Interviewer: What chemical problem does this site pose?

Designer: The target, a DUF2185 domain-containing protein from Silvimonas, mixes aromatic and aliphatic side chains with acidic ones. A binder has to cover the greasy parts without leaving a carboxylate buried and unpartnered. The structures and binding effects we discuss are all computed, not measured.

Interviewer: The target sequence is: MASSENQNNEQLDAKYSAHCIVSNRVLKDGARVGFLYREAADRDDDSGWCITAGDESQDYMDDVTNVSYVTLSAVLKCDSTIMNLLDSEVGAEYVRVGSSALFVRA

The starting binder, a nanobody, is: QVQLVESGGGLVQAGGSLRLSCAASGNIDSLYIMGWYRQTPGSQRELVATILLRSDTNAGNTNYVDSVKGRFTISGDNAKNTVYLQMSSLKPEDTAVYYCNLLLIDRGYMRVSEYWGQGTQVTVSS

This is the structural model for those sequences.
């Protein structure tokens, strides 16, 4: 018998099954999302979203082992504050400002 | 490197007005967001307002926290790389150090560079 958390995760997994590029600062190290943008996808399973904490160094981002390709639902389990942004069209770009869930559309 | 210099702080009576300025200098050739934050002793810096100063499609877009809406106006002068905060109907609870912030977007590296000014004191007496 699934709990309400299990039902929410199943709904999340079903709706957000497309993949994204995400930095391991967010996925593995507990950082909040600070920067995300959506580009055109060239794979069937790719949402086109690129998602980072924003404060990564240039050297960090140059190392492909610091980036993962995972479902959007996996990222939402790390940081749910971006959920309402993920329906945005290709070309959308957001930056977190302050310590709250406020994102500025660039 | 980007440097931010705030000015315009001071002492003002409740109900009064004050205009803060922040001039940005350095290598600013990409999309950027400027903003004002404020801080009282023992608290975290709080967002006050933002403006998107350079963008292909969305330049000029602003955001305000609820406590300042209708009283504060953020604006920018791209020719001077300067942002302003016009503060009106000032209250004692607006007393704080005000900090200028600049966020440079680097889409090629999927990152944002953040810069802060040194702060300017605003004191609102009752």
């Amino acid at each position: 018998m699934a709990s309400s958390e299990n039902q929410n995760n199943e709904q999340l997994d079903a709706k957000y099954s497309a993949h994204c590029i995400v930095s391991n600062r967010v996925l593995k190290d507990g950082a909040r999302v600070g920067f995300l943008y959506r580009e055109a996808a060239d794979r069937d399973d790719d949402s086109g979203w690129c998602i980072t904490a924003g404060d990564e160094s240039q050297d960090y981002m140059d190392d492909v082992t610091n980036v993962s390709y995972v479902t959007l639902s996996a990222v939402l389990k790390c940081d749910s504050t971006i959920m309402n942004l993920l329906d945005s069209e290709v070309g959308a770009e957001y930056v977190r400002v302050g310590s709250s869930a406020l994102f500025v559309r660039a | 490197q980007v440097q931010l210099v705030e000015s315009g702080g001071g002492l003002v009576q409740a109900g009064g007005s004050l205009r803060l300025s922040c001039a940005a200098s350095g290598n600013i050739d990409s999309l950027y967001i400027m903003g004002w934050y404020r801080q009282t002793p023992g608290s975290q810096r709080e967002l006050v307002a933002t403006i998107l100063l350079r963008s292909d499609t969305n330049a000029g877009n602003t955001n305000y926290v609820d406590s300042v809406k209708g009283r504060f106006t953020i604006s920018g002068d791209n020719a001077k790389n300067t942002v302003y905060l016009q503060m009106s109907s000032l209250k004692p609870e607006d007393t704080a150090v005000y900090y200028c912030n600049l966020l440079l977007i680097d889409r090629g590296y999927m990152r944002v560079s953040e810069y802060w000014g040194q702060g300017t004191q605003v004191t609102v007496s009752s």

How do they meet?

Designer: Numbering runs sequentially along each chain, without an antibody scheme. The binder's CDR3 lies across target strand residues F35, Y37, T52, E93 and V95 and reaches the helix bearing Q58 and D62. CDR1, CDR2 and the framework meet the target between V95 and A106.

Interviewer: What happens when the binder takes I105->T and M110->A in CDR3?

Designer: A large predicted loss. T105 hydrogen-bonds to target E93 but lets go of V95. A110 keeps the backbone bond to target T52, yet lacks methionine's reach to C50 and M61. Reduced hydrophobic contact may be the cost, though the two mutations can't be separated.

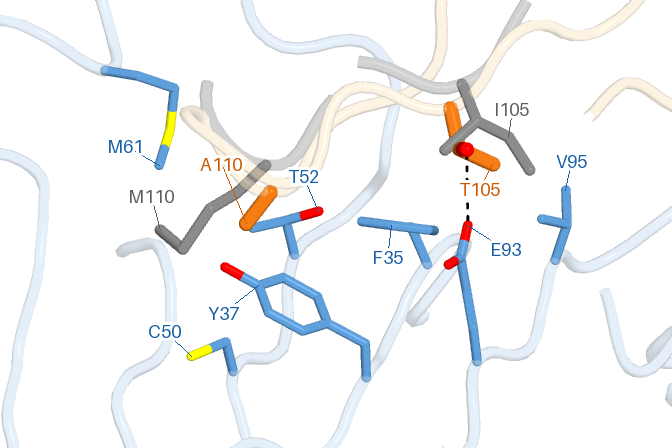
Binder mutations M110->A and I105->T near target Y37, M61, E93 and V95, with old side chains gray, new ones orange and target residues blue. These views use one predicted model apiece and draw its polar contacts as dashes; the text follows the consensus of the predictions, so the two can differ.

Interviewer: And S30->G in CDR1 with L52->V in CDR2?

Designer: That is a predicted gain, and this mutant becomes the best design so far. Position 30 has no lasting target contact either way, and valine rests on target A106 as leucine did. The contacts don't explain the improvement.

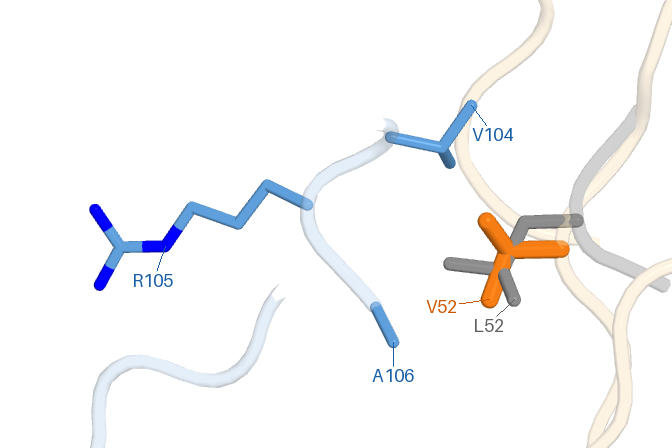
L52->V beside target V104, R105 and A106.

Interviewer: Building on that, how about I105->A, Y109->P and M110->I in CDR3?

Designer: The predicted loss is large, with no reliable placement of the binder. I105 had covered target F35, E93 and V95, Y109 lay against the helix, and M110 reached I21, C50 and M61. Shorter side chains probably give up much of this, and proline also constrains the backbone.

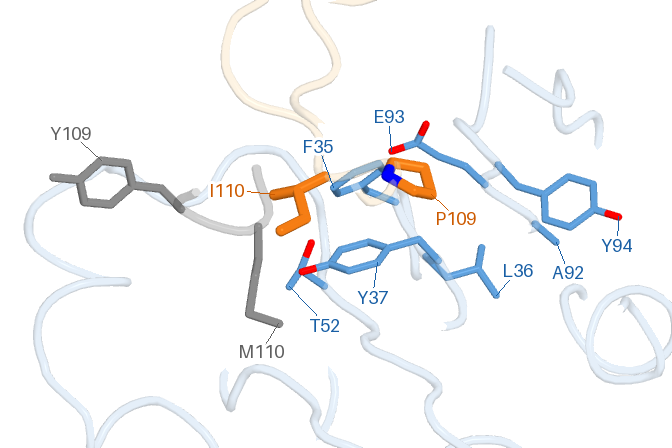
M110->I and Y109->P, laid onto the earlier pose, near target F35, Y37 and T52.

Interviewer: What of Y109->L with M110->F?

Designer: Again a large predicted loss, and the binding mode is uncertain. Both replacements are hydrophobic, but shape may matter more: leucine lacks the flat ring that lay on target Q58, M61 and D62, and phenylalanine cannot bend like methionine.

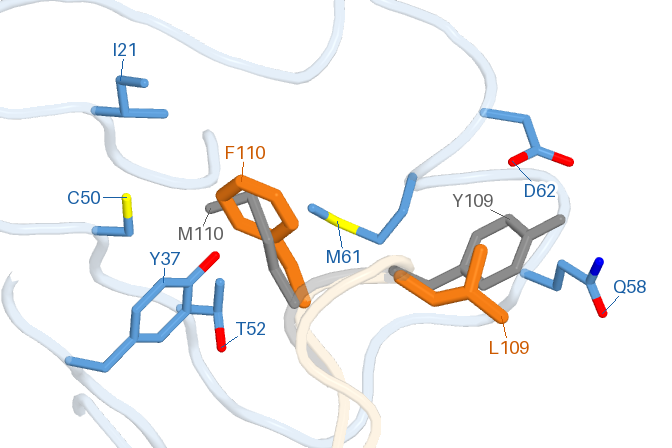
M110->F and Y109->L near target Y37, T52, Q58 and M61.

Interviewer: And M110->S alone?

Designer: It brings a large predicted loss, leaving no dependable pose. Serine is too short to replace methionine's packing across target I21, Y37, C50, T52 and M61, which this version of the loop appears to need.

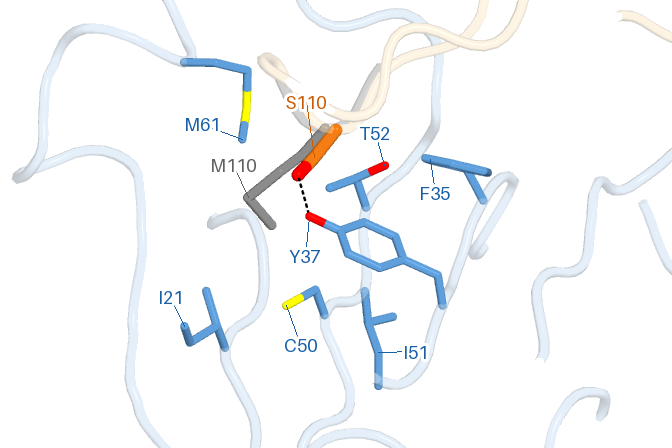
M110->S among target I21, Y37, C50, T52 and M61.

Interviewer: Suppose L31->I in CDR1 joins R107->W and Y109->S in CDR3.

Designer: The mutant shows a large predicted loss and docks differently. I31 moves from target A106 to D62, D63 and V64. W107 sits on target I21, M61 and V67, abandoning arginine's salt bridges to E39 and E93, while S109 finds no steady partner. The original arrangement may have lost its anchors.

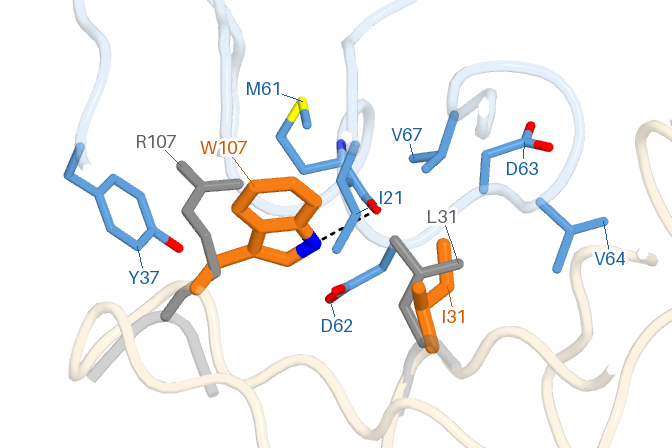
R107->W and L31->I near target I21, M61, D62 and V64, with the old binder laid onto the new pose.

Interviewer: What does R111->I do in CDR3?

Designer: It causes a large predicted loss, with no convincing complex. R111 had touched target E56 and S57 and hydrogen-bonded to the E56 backbone. Isoleucine's side chain can't donate that bond, which may matter in this loop as it stands.

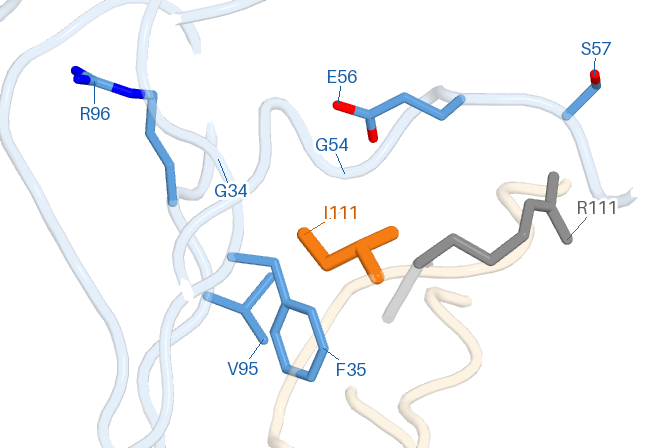
R111->I, laid onto the earlier pose, near target G54, E56 and S57.

Interviewer: How does CDR3 take L103->Y, I105->L and R107->G?

Designer: With a large predicted loss and no trustworthy pose. L103 only grazed target V95 to V97, whereas I105 covered F35 and V95, and R107 paired with E39 and E93. Removing that charge is a plausible cause, but any of the three could contribute.

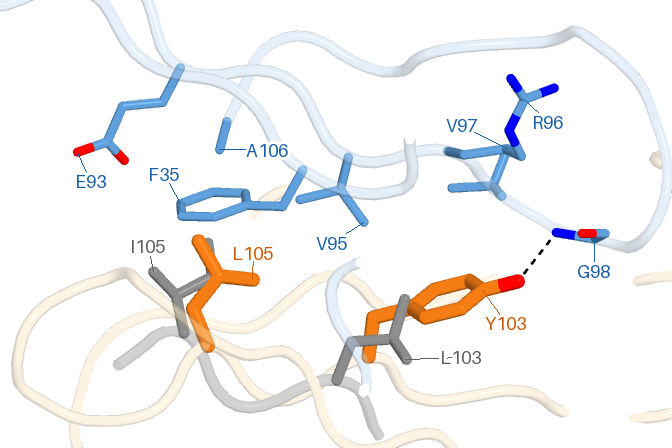
I105->L and L103->Y near target F35, E93, V95 and V97.

Interviewer: What about L31->R with R107->W?

Designer: A predicted loss. R31 leaves target A106 and forms a salt bridge with E93, but W107 makes no stable contact, and binder Y109 slips off target M61 and D62. An arginine supplied from CDR1 apparently doesn't make up for the one in CDR3.

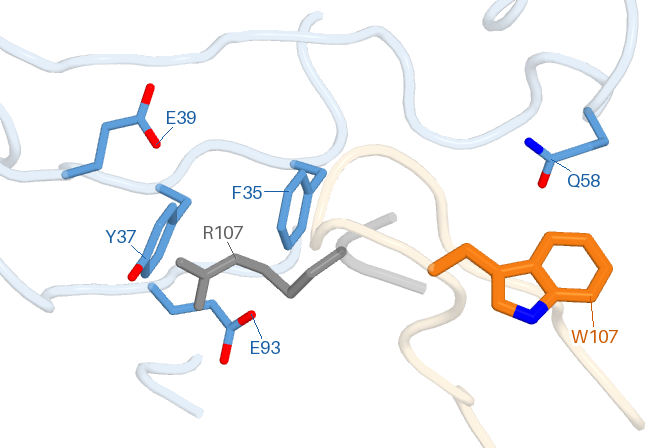
R107->W near target F35, Y37, E39 and E93.

Interviewer: And T50->A in CDR2 with L103->F in CDR3?

Designer: This pair also gives a predicted loss. Binder position 50 only brushes target V104, before and after. F103 now packs against target V95 and V97, but binder V112 loses V95, so the ring may displace a contact as it adds its own.

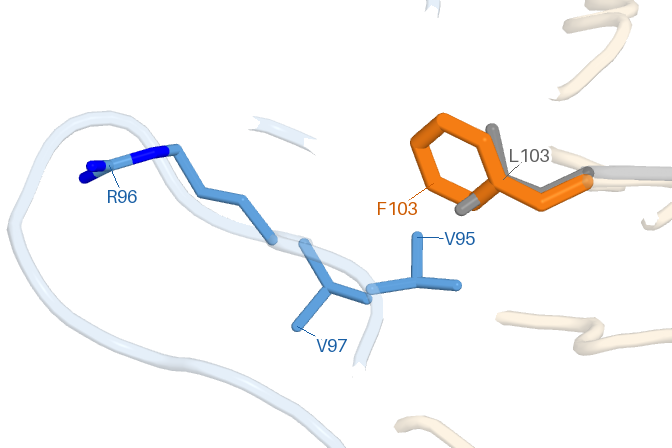
L103->F beside target V95, R96 and V97.

Interviewer: What comes of L31->T?

Designer: A predicted gain, making this the best design so far. Threonine touches target A106 just as leucine did. A smaller, more polar residue may suit this edge of the interface, though the contacts show no reason.

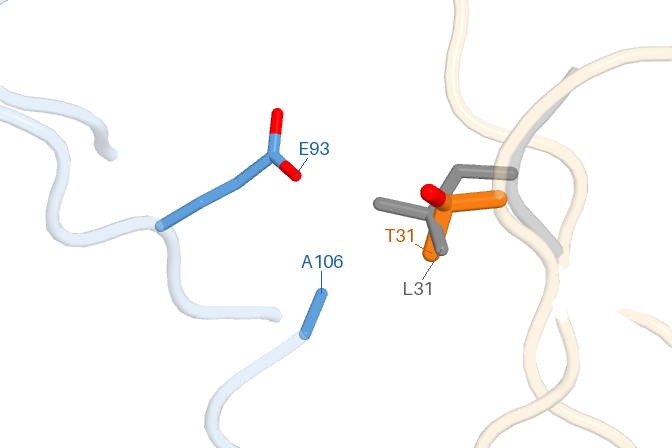
L31->T with target E93 and A106.

Interviewer: On that background, what about M110->S, R111->I and S113->Y in CDR3?

Designer: Together they give a predicted gain, and all three are carried forward. S110 keeps the backbone bond to target T52 and trades methionine's broad packing for a hydrogen bond to target Y37. I111 rests on target E56 without arginine's hydrogen bond. Y113 bonds to target Q58, where serine had no steady contact, and binder R54 gains a bond to the target's A106 backbone.

The first two mutations each brought a large predicted loss alone. Y113 may compensate, but it is never tried separately, and T31 is now present too.

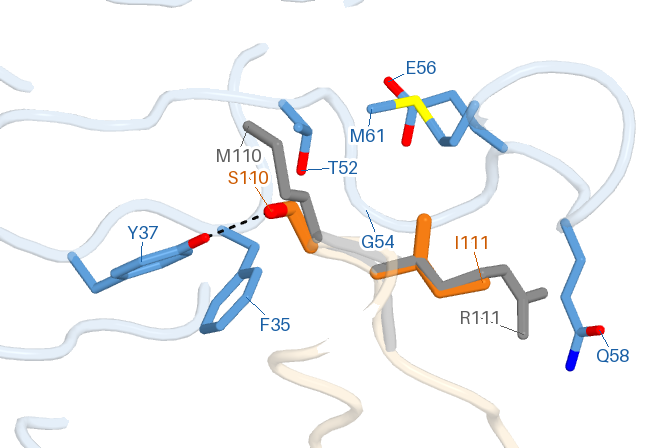
M110->S and R111->I near target Y37, T52, E56 and Q58.

Interviewer: From there, what does I105->D do?

Designer: The prediction is a large loss, with no settled pose. Isoleucine covered target F35 and V95 next to E93. Aspartate probably hurts twice, by removing hydrophobic cover and putting a negative charge beside another.

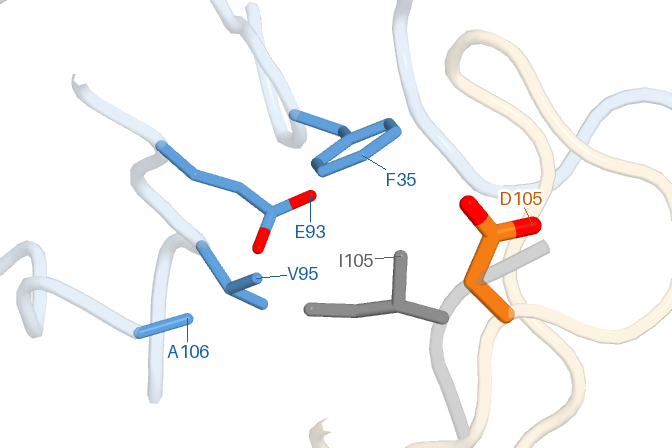
I105->D, laid onto the earlier pose, near target F35, E93 and V95.

Interviewer: And R107->F with Y109->N?

Designer: They produce a large predicted loss. F107 touches target Y37 and E93 but can form neither salt bridge. N109 keeps only Q58 on the target helix, and binder S110 and Y113 lose their side-chain hydrogen bonds, suggesting that the loop's contacts depend on one another.

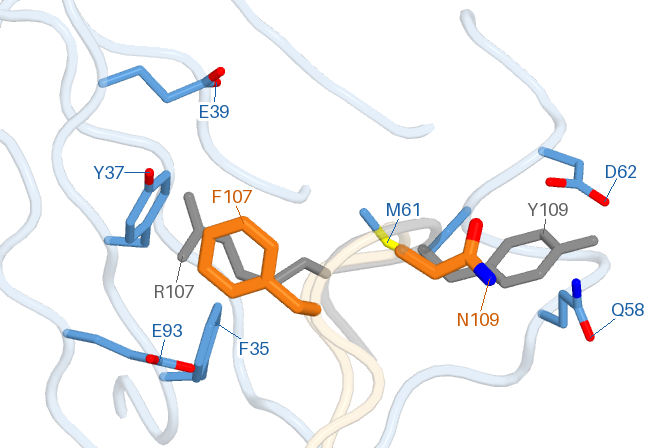
R107->F and Y109->N near target Y37, E39, Q58 and E93.

Interviewer: How do S110->Y and I111->E fare?

Designer: Here too the predicted loss is large. Y110 still bonds to target Y37 and reaches M61, but the backbone bond to T52 goes. E111 gains a bond to the target's Q58 backbone while placing an acid near E56, and binder R107 loses target E39. Bulk, charge or both may shift the loop.

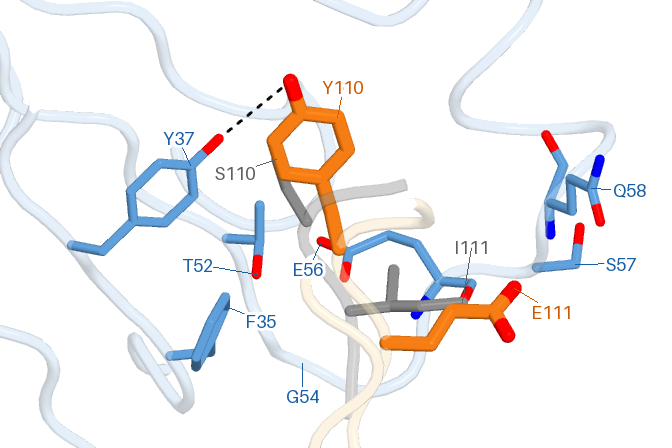
S110->Y and I111->E near target Y37, T52, E56 and Q58.

Interviewer: What about I105->L, R107->H and S110->N?

Designer: That mutant comes out as a predicted loss. L105 keeps isoleucine's partners, and N110 exchanges the bond to target Y37 for an extra one to T52. H107 hydrogen-bonds to target E93, but a shorter, mostly neutral side chain is probably a poor substitute for two salt bridges. Binder V112 also loses target V95.

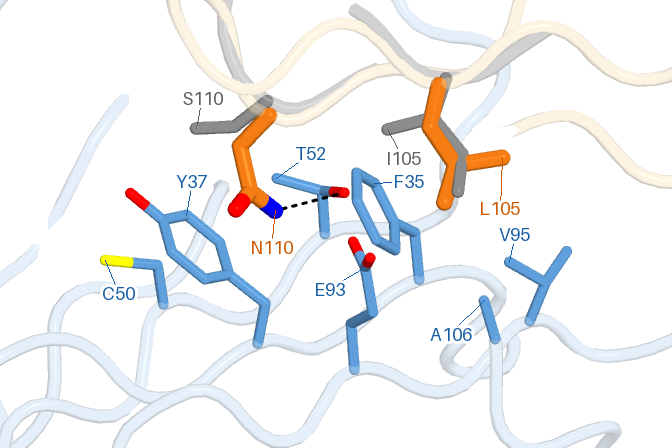
S110->N and I105->L near target F35, Y37, T52 and V95.

Interviewer: And S110->P?

Designer: A large loss is predicted. Proline packs on target F35, Y37, C50 and T52 and retains the backbone bond, but has no hydroxyl for Y37. Binder R107 loses target E39 and binder Y109 loses target D62, so the rigid ring may distort the loop.

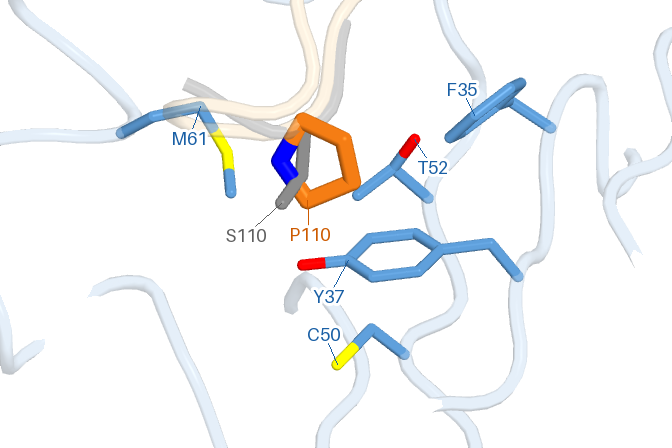
S110->P among target F35, Y37, C50 and T52.

Interviewer: What follows from I105->E with Y109->T?

Designer: A large predicted loss, without a credible pose. Glutamate brings an acid to the patch formed by target F35, E93 and V95, much as aspartate did, and threonine is probably too short to span Q58, M61 and D62.

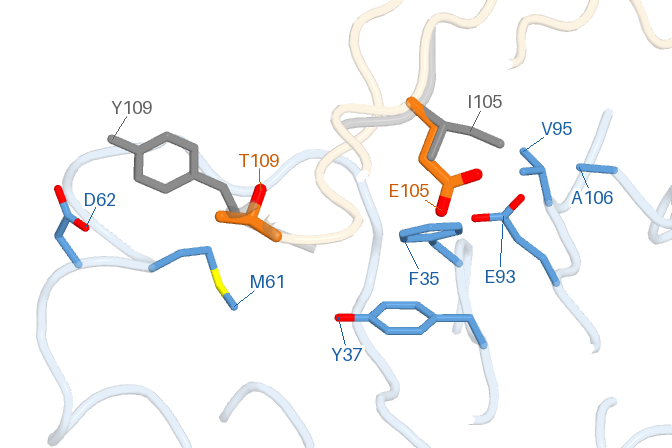
I105->E and Y109->T, laid onto the earlier pose, near target F35, M61, D62 and E93.

Interviewer: And V112->L in CDR3?

Designer: Predicted binding is essentially unchanged, so valine stays. Leucine keeps the packing on target F35 and V95 and the backbone bond with G54. It adds some contact with G54, so there seems to be room for it but little reward.

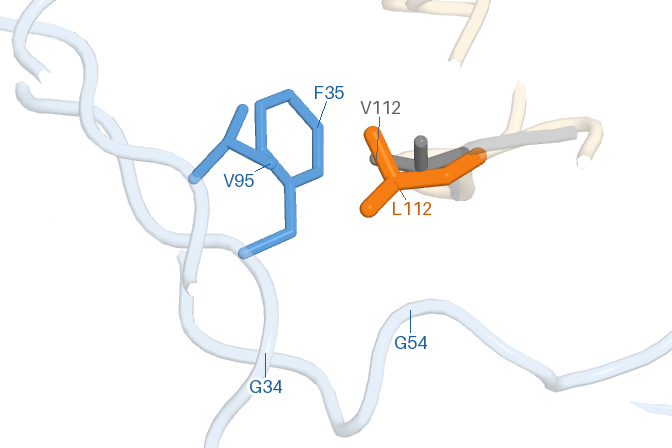
V112->L beside target F35, G54 and V95.

Interviewer: Which design is best overall?

Designer: The one with S30->G, L31->T, L52->V, M110->S, R111->I and S113->Y. It shows a large predicted gain over the start, with a confidently modelled interface.

Its sequence is: QVQLVESGGGLVQAGGSLRLSCAASGNIDGTYIMGWYRQTPGSQRELVATIVLRSDTNAGNTNYVDSVKGRFTISGDNAKNTVYLQMSSLKPEDTAVYYCNLLLIDRGYSIVYEYWGQGTQVTVSS

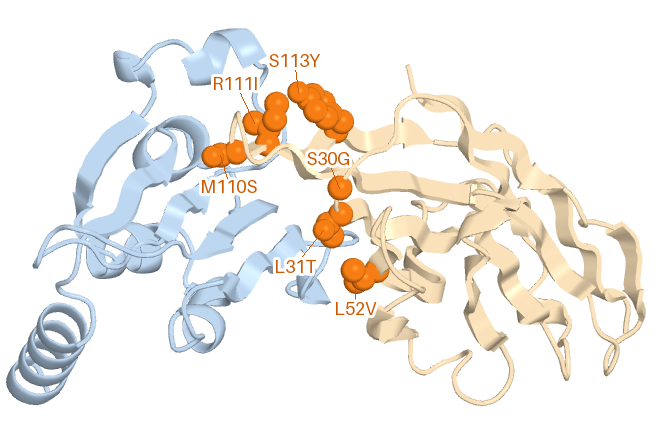
The final complex, with the target pale blue, the binder pale orange and side chains that differ from the start as orange spheres.

Interviewer: So what does this target want from a binder?

Designer: The predictions favor a CDR3 with aliphatic residues over target F35 and V95: isoleucine at 105, and valine or leucine at 112. They favor arginine at 107 for target E39 and E93, and tyrosine at 109 against the helix, although neither is mutated alone. Backbone bonds from binder 110 and 112 to target T52 and G54 accompany these contacts.

Binder positions 110, 111 and 113 are best treated as a set, with serine, isoleucine and tyrosine preferred together. Near target A106, the favored designs carry modest side chains, T31 and V52, while binder I33 covers target V95 and V104 and the framework's Y37 bonds to the target's G98 backbone.

The predictions argue against an acid at 105, losing the charge at 107, shrinking 109, and proline or an aromatic ring at 110. An added contact is rarely favored when neighboring residues lose theirs.